# Reading an antibody interface on ribosomal protein uL18

The surface this antibody Fv covers on large ribosomal subunit protein uL18 of Mycoplasma pneumoniae includes the end of a helix, the loop that follows, and neighboring strands and loops. It mixes leucines with lysines and other polar residues. All structures and binding effects here are computed, not measured.

Target: MKTRTEQRRLRHKRIVKKIRATNHDNRVVLMVIKSLNHISVQAWDFSQNIVLASSSSLALKLKNGNKDNAKLVGQDIADKLVKLKLTNVVFDTGGSKYHGRIAALAEAARERGLNF

Starting design: VH: QVQLVESGGGVVRPGRSLRLSCAASGFTDTLYIDNWVRQAPGKGLEWVAYIVNIGGTKYYRDSVKGRFTISRDDSKNTLYLQMNSLRTEDTAVYYCARNNYYIDDGDAVLSGMDVWGLGTTVTVSS VL: DIVMTQSPLSLSVTPGEPASISCRSSQSLLSSTGDTLLDWYLQKPGHSPQLLIYLVSNRFSGVPDRFSGSGSGTEYTLKISRVEAEDVGVYYCMQSYGQSNTFGQGTKLEIK

Predicted starting complex, target first:
Amino acid sequence: MKTRTEQRRLRHKRIVKKIRATNHDNRVVLMVIKSLNHISVQAWDFSQNIVLASSSSLALKLKNGNKDNAKLVGQDIADKLVKLKLTNVVFDTGGSKYHGRIAALAEAARERGLNF
Amino acid sequence: QVQLVESGGGVVRPGRSLRLSCAASGFTDTLYIDNWVRQAPGKGLEWVAYIVNIGGTKYYRDSVKGRFTISRDDSKNTLYLQMNSLRTEDTAVYYCARNNYYIDDGDAVLSGMDVWGLGTTVTVSS
Amino acid sequence: DIVMTQSPLSLSVTPGEPASISCRSSQSLLSSTGDTLLDWYLQKPGHSPQLLIYLVSNRFSGVPDRFSGSGSGTEYTLKISRVEAEDVGVYYCMQSYGQSNTFGQGTKLEIK
């Protein structure tokens, strides 16, 4: 019997496999990472397996990763990618459901100019 | 280092088309932006269009939107500018130029256009 | 589009003396992260342009330390602390903040 963490990892593995199979123009992948009290996002170039930019509620020195602070993280990563001219992206929830804090982050990123 | 060489310039009448090519050779990073920049005789530099080599992001100056198309063929390491409905004001030397990215302290940084070709001349006259 | 206005448009300098070139934008180039996509280029006579400064103040590799860039908002400056004969050419600023990139009109630098 697999744990919630193992099940989420398996879902995420399937999502990453699908992205690699369908991301023919090699768009930047925004990978959301939730921890106990914080939320993070990494912008990946999967073709080189490198991170181009990142943001987190911890790096922004925010108290926690609640919904309001997730918006700030979304704004921050979007501003970094706009400066890099890397505005066409794929959004990866990290195997979590698209709602709550993750949806808040994504909406803020779109409002700041990312296309996904 | 990377070298850029333009070709495809020539003399054409208004309303005709040309396709410019920019061949890249030498060491090439995997993430960059390719640009077309033009310079009319006796005038300053004018940016025309860019394309990012990943993700398909491209932009054009307003005066060429709908007439010019920027594209890449990665198998040939070649940048193109398809110029349709040419006008006399499109007469210029056309340069290709490249911005590179580098990693500084874990983040990507976009440099300016640090590699330039020698240019190819387009003359549009009746 | 963002209009970039350079001054002066022409500059004649005695070798060894300083030079200063201004670039003004029609709107602020400050991003929410504080970084500004403002570059400086030199086009020597008969040559393609070359990058001097990127992101306002970063000298490109191989550019002499007598070149420096500064500015914020709508005002940007390129300074040459001691002009040399090899510095002759036309200097351009360029912004990359907006959708399209725009150059200034250029400043021609000559030696007296």

Binder residues are marked HC (heavy chain) or LC (light chain) and numbered sequentially along each chain; unmarked residues are the target's. Each trial mutates the incumbent, the best design so far.

## Trial 1

What follows from LC Thr33 to His, LC Asp35 to Trp and LC Leu37 to Trp? All three sit by Lys83, with which the aspartate forms a salt bridge.

The set is predicted to diminish binding. The histidine hydrogen-bonds to Asp79 and both tryptophans meet Lys83, but these contacts may not repay the lost charge pair.

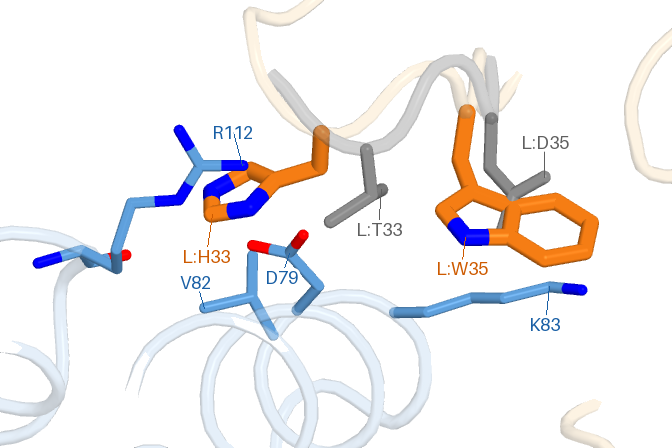
LC Thr33 to His and LC Asp35 to Trp, old side chains gray and new orange, with target Asp79, Val82, Lys83 and Arg112 in blue. These views use one predicted model apiece and draw its polar contacts as dashes; the discussion ignores those that don't recur across predictions.

## Trial 2

HC Val52 touches Lys85, HC Ile54 rests against Asn26 and Leu86, and HC Tyr101 hydrogen-bonds to Leu84's backbone. How do HC Val52 to Ile, HC Ile54 to Thr and HC Tyr101 to Phe fare?

They make a poorer predicted binder. Threonine trades packing for hydrogen bonds to the Asn26 and Arg27 backbone, and phenylalanine lacks the hydroxyl that bonded Leu84. Either loss could matter.

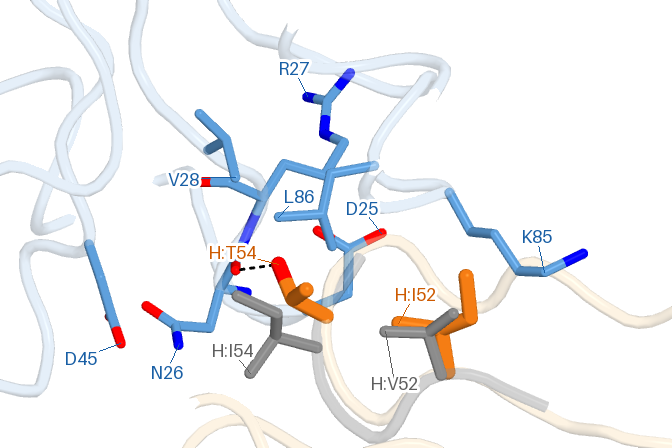
HC Ile54 to Thr and HC Val52 to Ile near Asn26, Arg27, Lys85 and Leu86.

## Trial 3

What about HC Thr57 to Ile with HC Ile103 to Trp? The first site hydrogen-bonds to Asn88; the second grazes Val51.

The pair is predicted to boost binding and enters the incumbent. Isoleucine lies against Leu86 and Asn88, while tryptophan reaches Ile50 and Leu52. Both plausibly help by burying nonpolar surface.

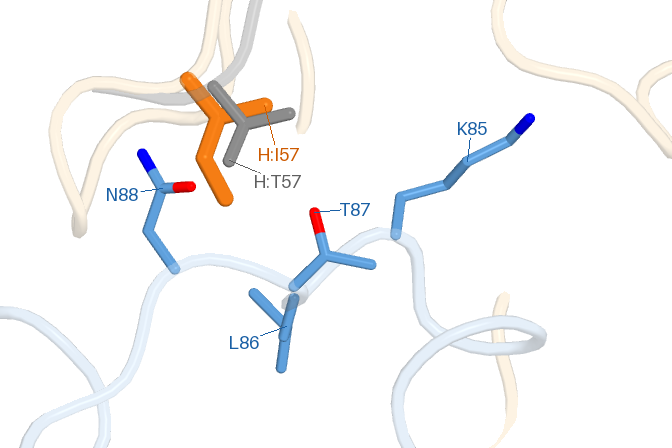
HC Thr57 to Ile beside Leu86 and Asn88.

## Trial 4

HC Ile57 now covers Leu86 and Asn88, and LC Thr33 contacts Asp79. What do HC Ile57 to Thr and LC Thr33 to Ser do?

This variant is predicted to bind more weakly. Threonine bonds to the backbone of Thr87 and Asn88, and serine to Lys83. Such polar contacts compete with water and may be worth less than covering Leu86.

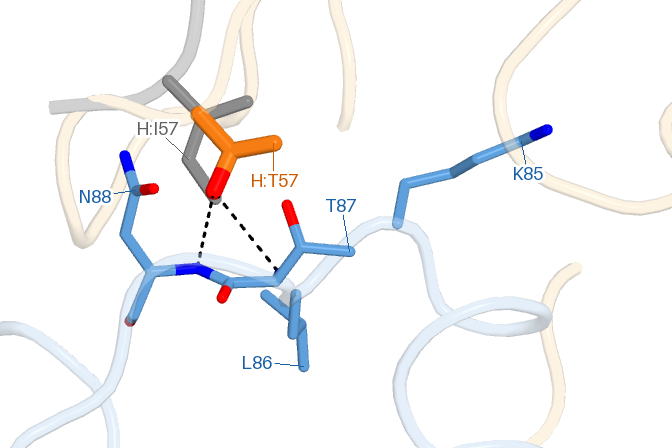
HC Ile57 to Thr beside Leu86, Thr87 and Asn88.

## Trial 5

How does the design respond to HC Ala108 to Leu, HC Val109 to His and LC Gln99 to Tyr? The alanine touches Leu84 and shares a backbone hydrogen bond with Leu52, the valine skims Leu84, and the glutamine has no lasting contact.

The mutations are predicted to be beneficial, and all three carry forward. Leucine loses the backbone bond but spans Leu52 and Leu84. With the other two hardly engaged, this hydrophobic bridge is the likeliest cause, though it is not tested alone.

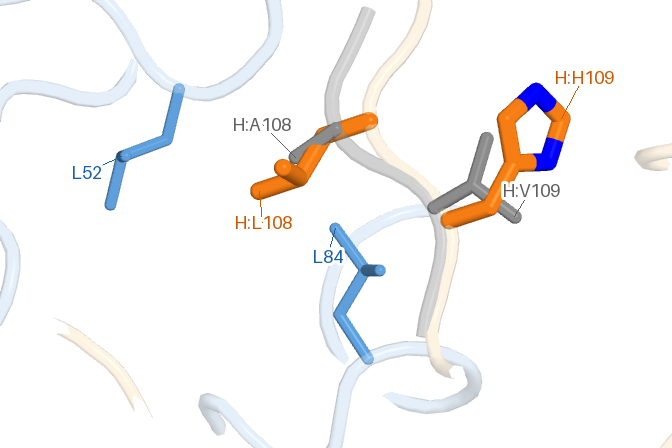
HC Ala108 to Leu and HC Val109 to His with Leu52 and Leu84.

## Trial 6

HC Ile54 contacts Asn26 and Leu86, HC Trp103 contacts Leu52, and LC Leu37 contacts Lys83. What comes of HC Ile54 to His, HC Trp103 to Leu and LC Leu37 to Trp?

Together they are predicted to be harmful. Histidine leaves Leu86 and bonds to Asp45, the new leucine falls short of Leu52, and the new tryptophan stays against Lys83. Reduced hydrophobic packing is a reasonable explanation.

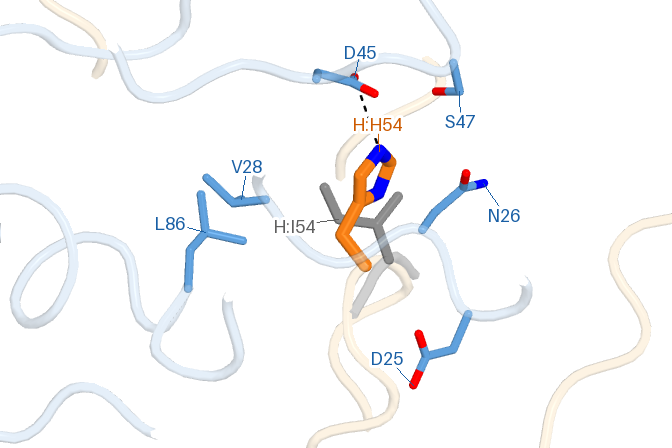
HC Ile54 to His among Asn26, Asp45 and Leu86.

## Trial 7

Where do HC Asn53 to Gln, HC Ile57 to Asn and LC Tyr97 to Leu lead? Of the old residues, only the isoleucine makes substantial contact, with Leu86 and Asn88.

The result is a poorer predicted binder. The new asparagine hydrogen-bonds to Thr87 and Asn88, but neither it nor HC Ile54 covers Leu86, again suggesting that this leucine favors nonpolar partners.

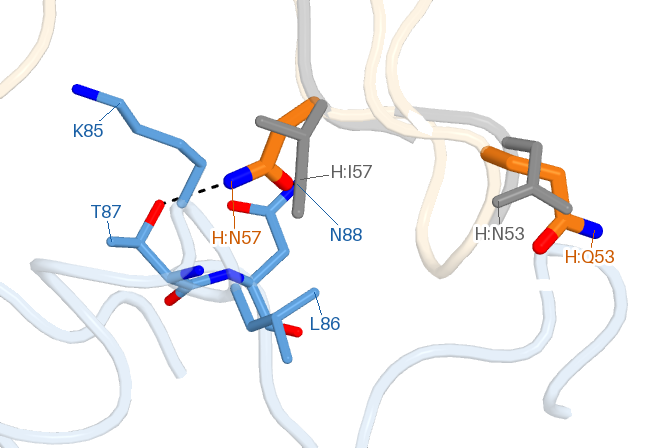
HC Ile57 to Asn and HC Asn53 to Gln with Leu86, Thr87 and Asn88.

## Trial 8

The backbone of HC Gly55 hydrogen-bonds to Asp25, Asn26 and Asn88, while HC Tyr101 bonds to Leu84. What is the effect of HC Gly55 to Pro with HC Tyr101 to Phe?

They are predicted to diminish binding sharply. Proline rests on Asp25 and phenylalanine on Leu84, but all those hydrogen bonds disappear. Proline's rigid ring and missing amide hydrogen probably suit this close backbone approach poorly.

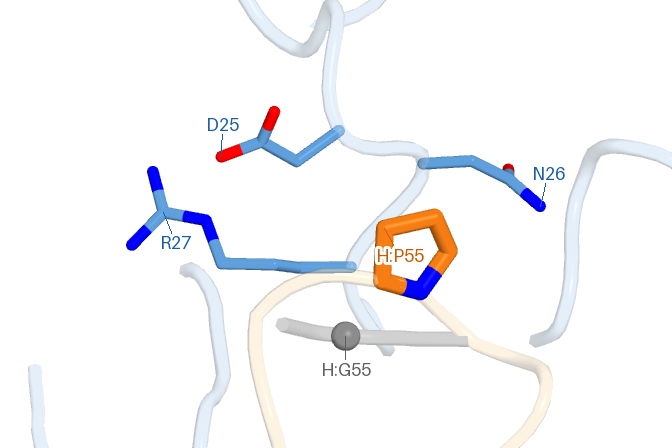
HC Gly55 to Pro against Asp25, Asn26 and Arg27.

## Trial 9

What happens with HC Ile54 to Tyr, LC Ser96 to Tyr and LC Tyr97 to Glu? The isoleucine meets Asn26 and Leu86, the serine's backbone bonds to Lys85, and the old tyrosine brushes that lysine.

The combination is predicted to be deleterious. HC Tyr54 hydrogen-bonds to Asn26, Asp45 and Ser47, and the glutamate pairs with Lys83. Losing Leu86 packing and neighboring backbone bonds may outweigh these gains.

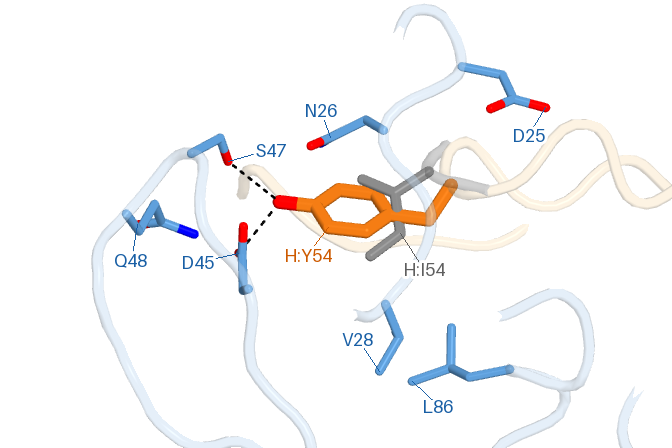
HC Ile54 to Tyr near Asn26, Asp45, Ser47 and Leu86.

## Trial 10

HC His109 grazes Leu84, and LC Ser96 bonds to Lys85 through its backbone. How do HC His109 to Tyr and LC Ser96 to Thr compare?

They are predicted to be neutral, so the incumbent stays. Tyrosine remains peripheral and threonine keeps the bond, presumably because it needs no particular side chain.

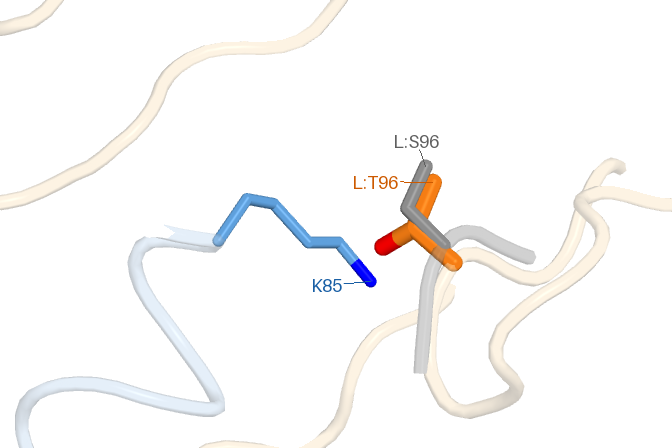
LC Ser96 to Thr beside Lys85.

## Trial 11

What results from HC Gly55 to Pro, HC Ile57 to Thr and LC Thr33 to Ser? The glycine bonds to Asp25, Asn26 and Asn88, the isoleucine covers Leu86 and Asn88, and the threonine lies along Asp79, Lys80 and Lys83.

The design is predicted to bind more weakly. Serine keeps some helix contact, but proline forfeits the backbone bonds and HC Thr57 scarcely reaches the target, so the HC changes probably dominate.

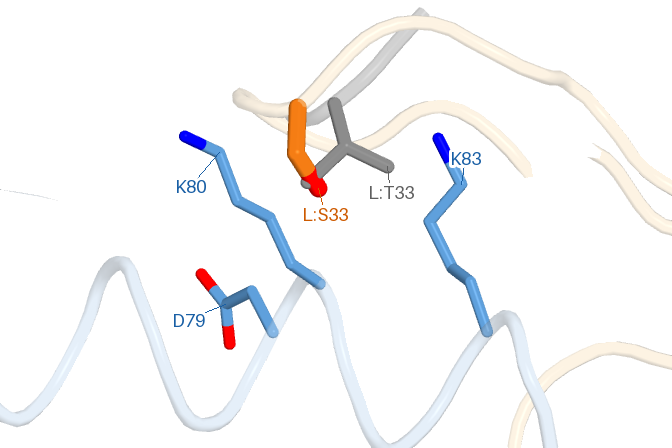
LC Thr33 to Ser alongside Asp79, Lys80 and Lys83.

## Trial 12

HC Asp107 has no regular partner, and HC His109 skims Leu84. Do HC Asp107 to Glu and HC His109 to Tyr shift the prediction?

The pair is predicted to be harmless but is not adopted. Glutamate only brushes Lys80, and tyrosine Lys83 and Leu84, likely too lightly to matter.

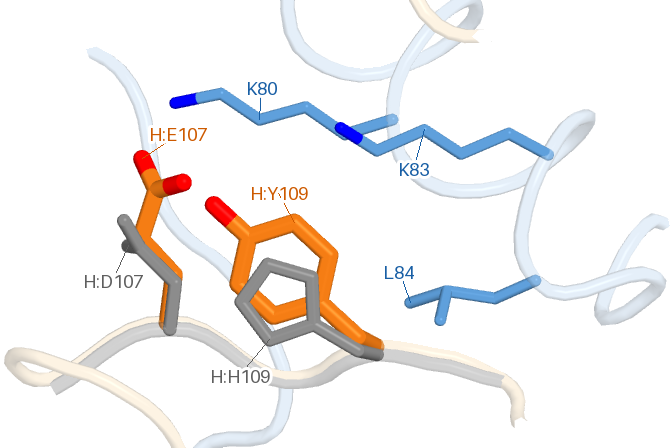
HC His109 to Tyr and HC Asp107 to Glu near Lys80, Lys83 and Leu84.

## Trial 13

How about HC Gly55 to Leu with LC Asp35 to Tyr? The glycine bonds to Asp25, Asn26 and Asn88, and the aspartate pairs with Lys83.

This is a far poorer predicted binder. Leucine contacts Arg27, Val28 and Leu86 but loses the backbone bonds, while tyrosine meets Lys83 without a charge. A side chain at HC position 55 may disrupt the loop's fit.

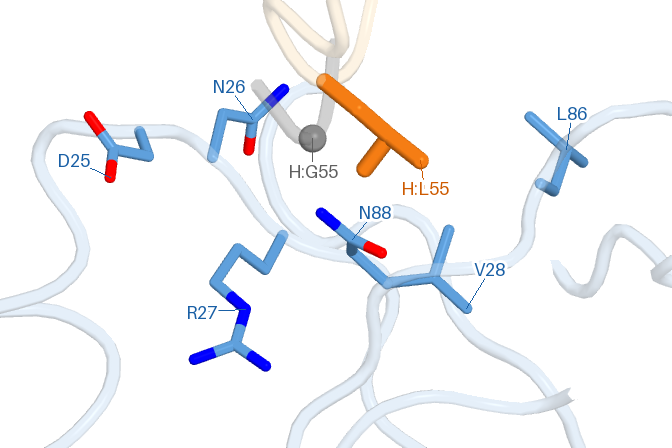
HC Gly55 to Leu among Asp25, Asn26, Arg27, Val28 and Leu86.

## Trial 14

HC Ile57 sits on Leu86 and Asn88, HC Trp103 on Leu52, and LC Tyr99 just reaches Gly113. What do HC Ile57 to Thr, HC Trp103 to Ile and LC Tyr99 to Asp bring?

They are predicted to be harmful. Threonine makes only glancing contacts and the others none that persist, consistent with undoing the packing gained in trial 3.

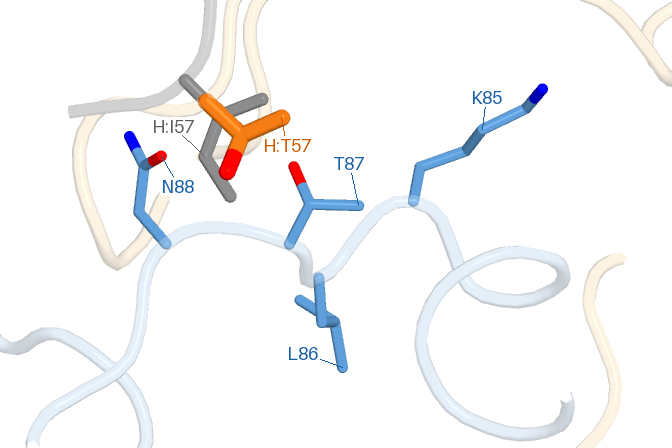
HC Ile57 to Thr by the loop from Lys85 to Asn88.

## Trial 15

What changes with HC Trp103 to Phe and LC Tyr97 to Phe? The tryptophan leans on Leu52, and the tyrosine grazes Lys85.

The swaps are predicted to be neutral, leaving the incumbent in place. Both rings touch only lightly, and LC Asp35 loses its salt bridge, so the contacts do not readily explain this tolerance.

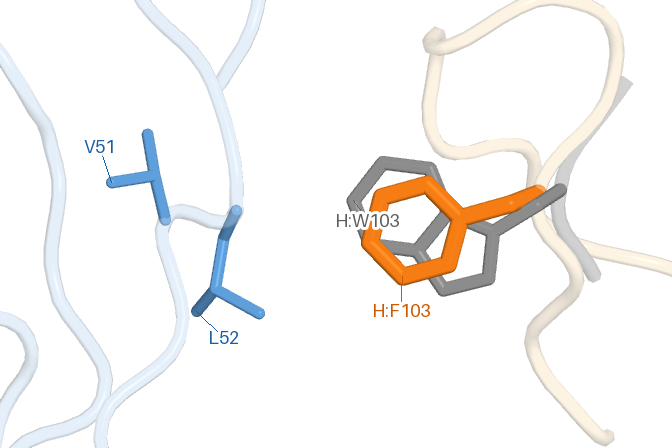
HC Trp103 to Phe near Val51 and Leu52.

## Trial 16

HC His109 brushes Leu84, HC Asp114 has no stable target contact, and LC Asn101 skims Lys85. How do HC His109 to Tyr, HC Asp114 to Ala and LC Asn101 to Trp perform?

They are predicted to be slightly helpful and join the incumbent. Tryptophan settles against Lys85, while the other two add no contact. An aromatic face against the long lysine side chain may supply the small gain.

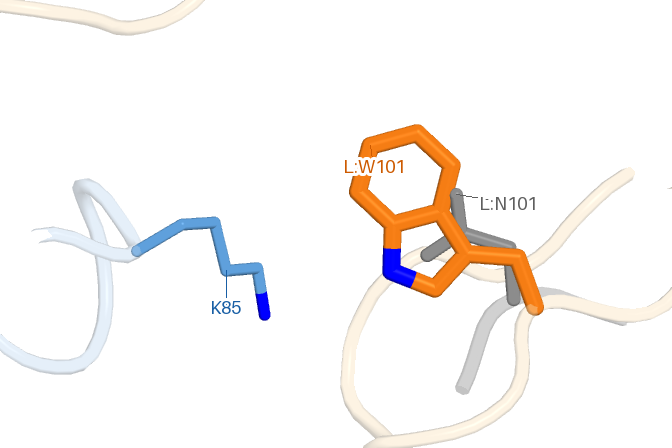
LC Asn101 to Trp beside Lys85.

## Trial 17

What follows from HC Leu31 to Phe, HC Tyr101 to Trp and LC Thr33 to Asp? The leucine contacts Leu52 and Leu86, the tyrosine both touches and bonds to Leu84, and the threonine meets Asp79.

The set is predicted to be strongly deleterious. Aspartate gains a salt bridge to Lys83, but phenylalanine shifts from Leu52 to Leu84 and tryptophan holds no lasting contact. Losing the tyrosine's anchorage is a likely contributor.

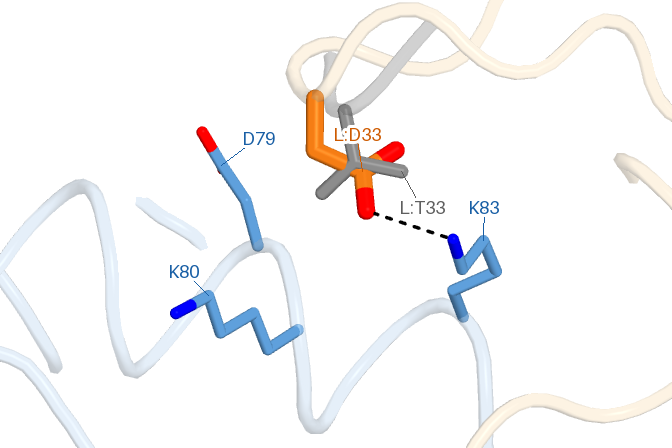
LC Thr33 to Asp with Asp79, Lys80 and Lys83.

## Trial 18

Neither HC Asn100 nor HC Tyr102 consistently touches the target. What do HC Asn100 to Ser and HC Tyr102 to Phe do?

They are predicted to be neutral and are not kept. Neither replacement engages the target, which probably explains the result.

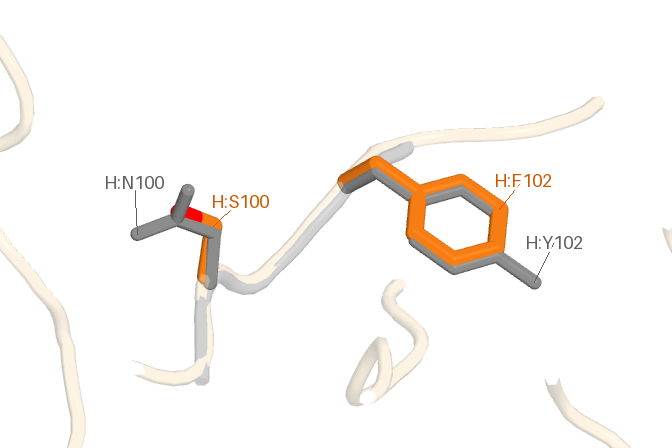
HC Asn100 to Ser and HC Tyr102 to Phe, with no target residue close enough to draw.

## The final design and what uL18 wants

The overall best design combines the mutations of trials 3, 5 and 16, and is predicted to bind far more tightly than the start, with a confidently modelled interface.

Final design: VH: QVQLVESGGGVVRPGRSLRLSCAASGFTDTLYIDNWVRQAPGKGLEWVAYIVNIGGIKYYRDSVKGRFTISRDDSKNTLYLQMNSLRTEDTAVYYCARNNYYWDDGDLYLSGMAVWGLGTTVTVSS VL: DIVMTQSPLSLSVTPGEPASISCRSSQSLLSSTGDTLLDWYLQKPGHSPQLLIYLVSNRFSGVPDRFSGSGSGTEYTLKISRVEAEDVGVYYCMQSYGYSWTFGQGTKLEIK

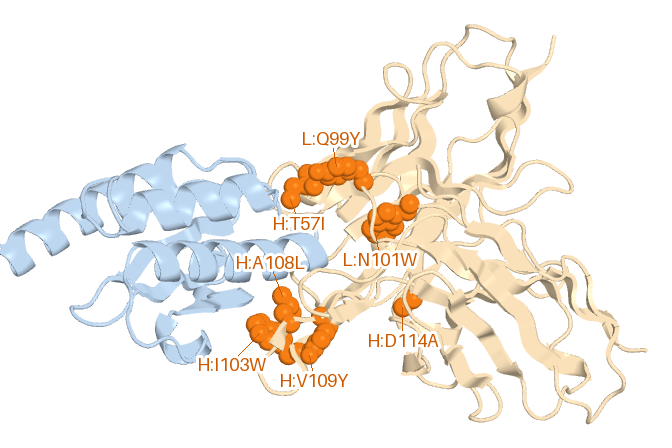
The final complex, target pale blue and binder pale orange, with side chains that differ from the start as orange spheres.

The predictions favor hydrophobic cover for the target's leucines: HC Ile54 and HC Ile57 on Leu86, HC Leu108 across Leu52 and Leu84, HC Leu31 across Leu52 and Leu86, and an aromatic ring at HC position 103 near Leu52. They also favor HC Gly55 for backbone bonds to Asp25, Asn26 and Asn88, and HC Tyr101 for its hydroxyl bond to Leu84.

Lys85 takes LC backbone bonds and perhaps benefits from LC Trp101. Lys83 pairs with LC Asp35, although that bridge can lapse without a predicted penalty.

The variants to avoid put a side chain at HC position 55, polar groups at HC positions 54 or 57, other aromatics in place of HC Tyr101, or bulky rings at LC positions 35 or 37. Because these mutations always come in groups, their individual costs remain inferences. Across the series, extra hydrogen bonds repeatedly fail to offset lost leucine packing in predicted binding.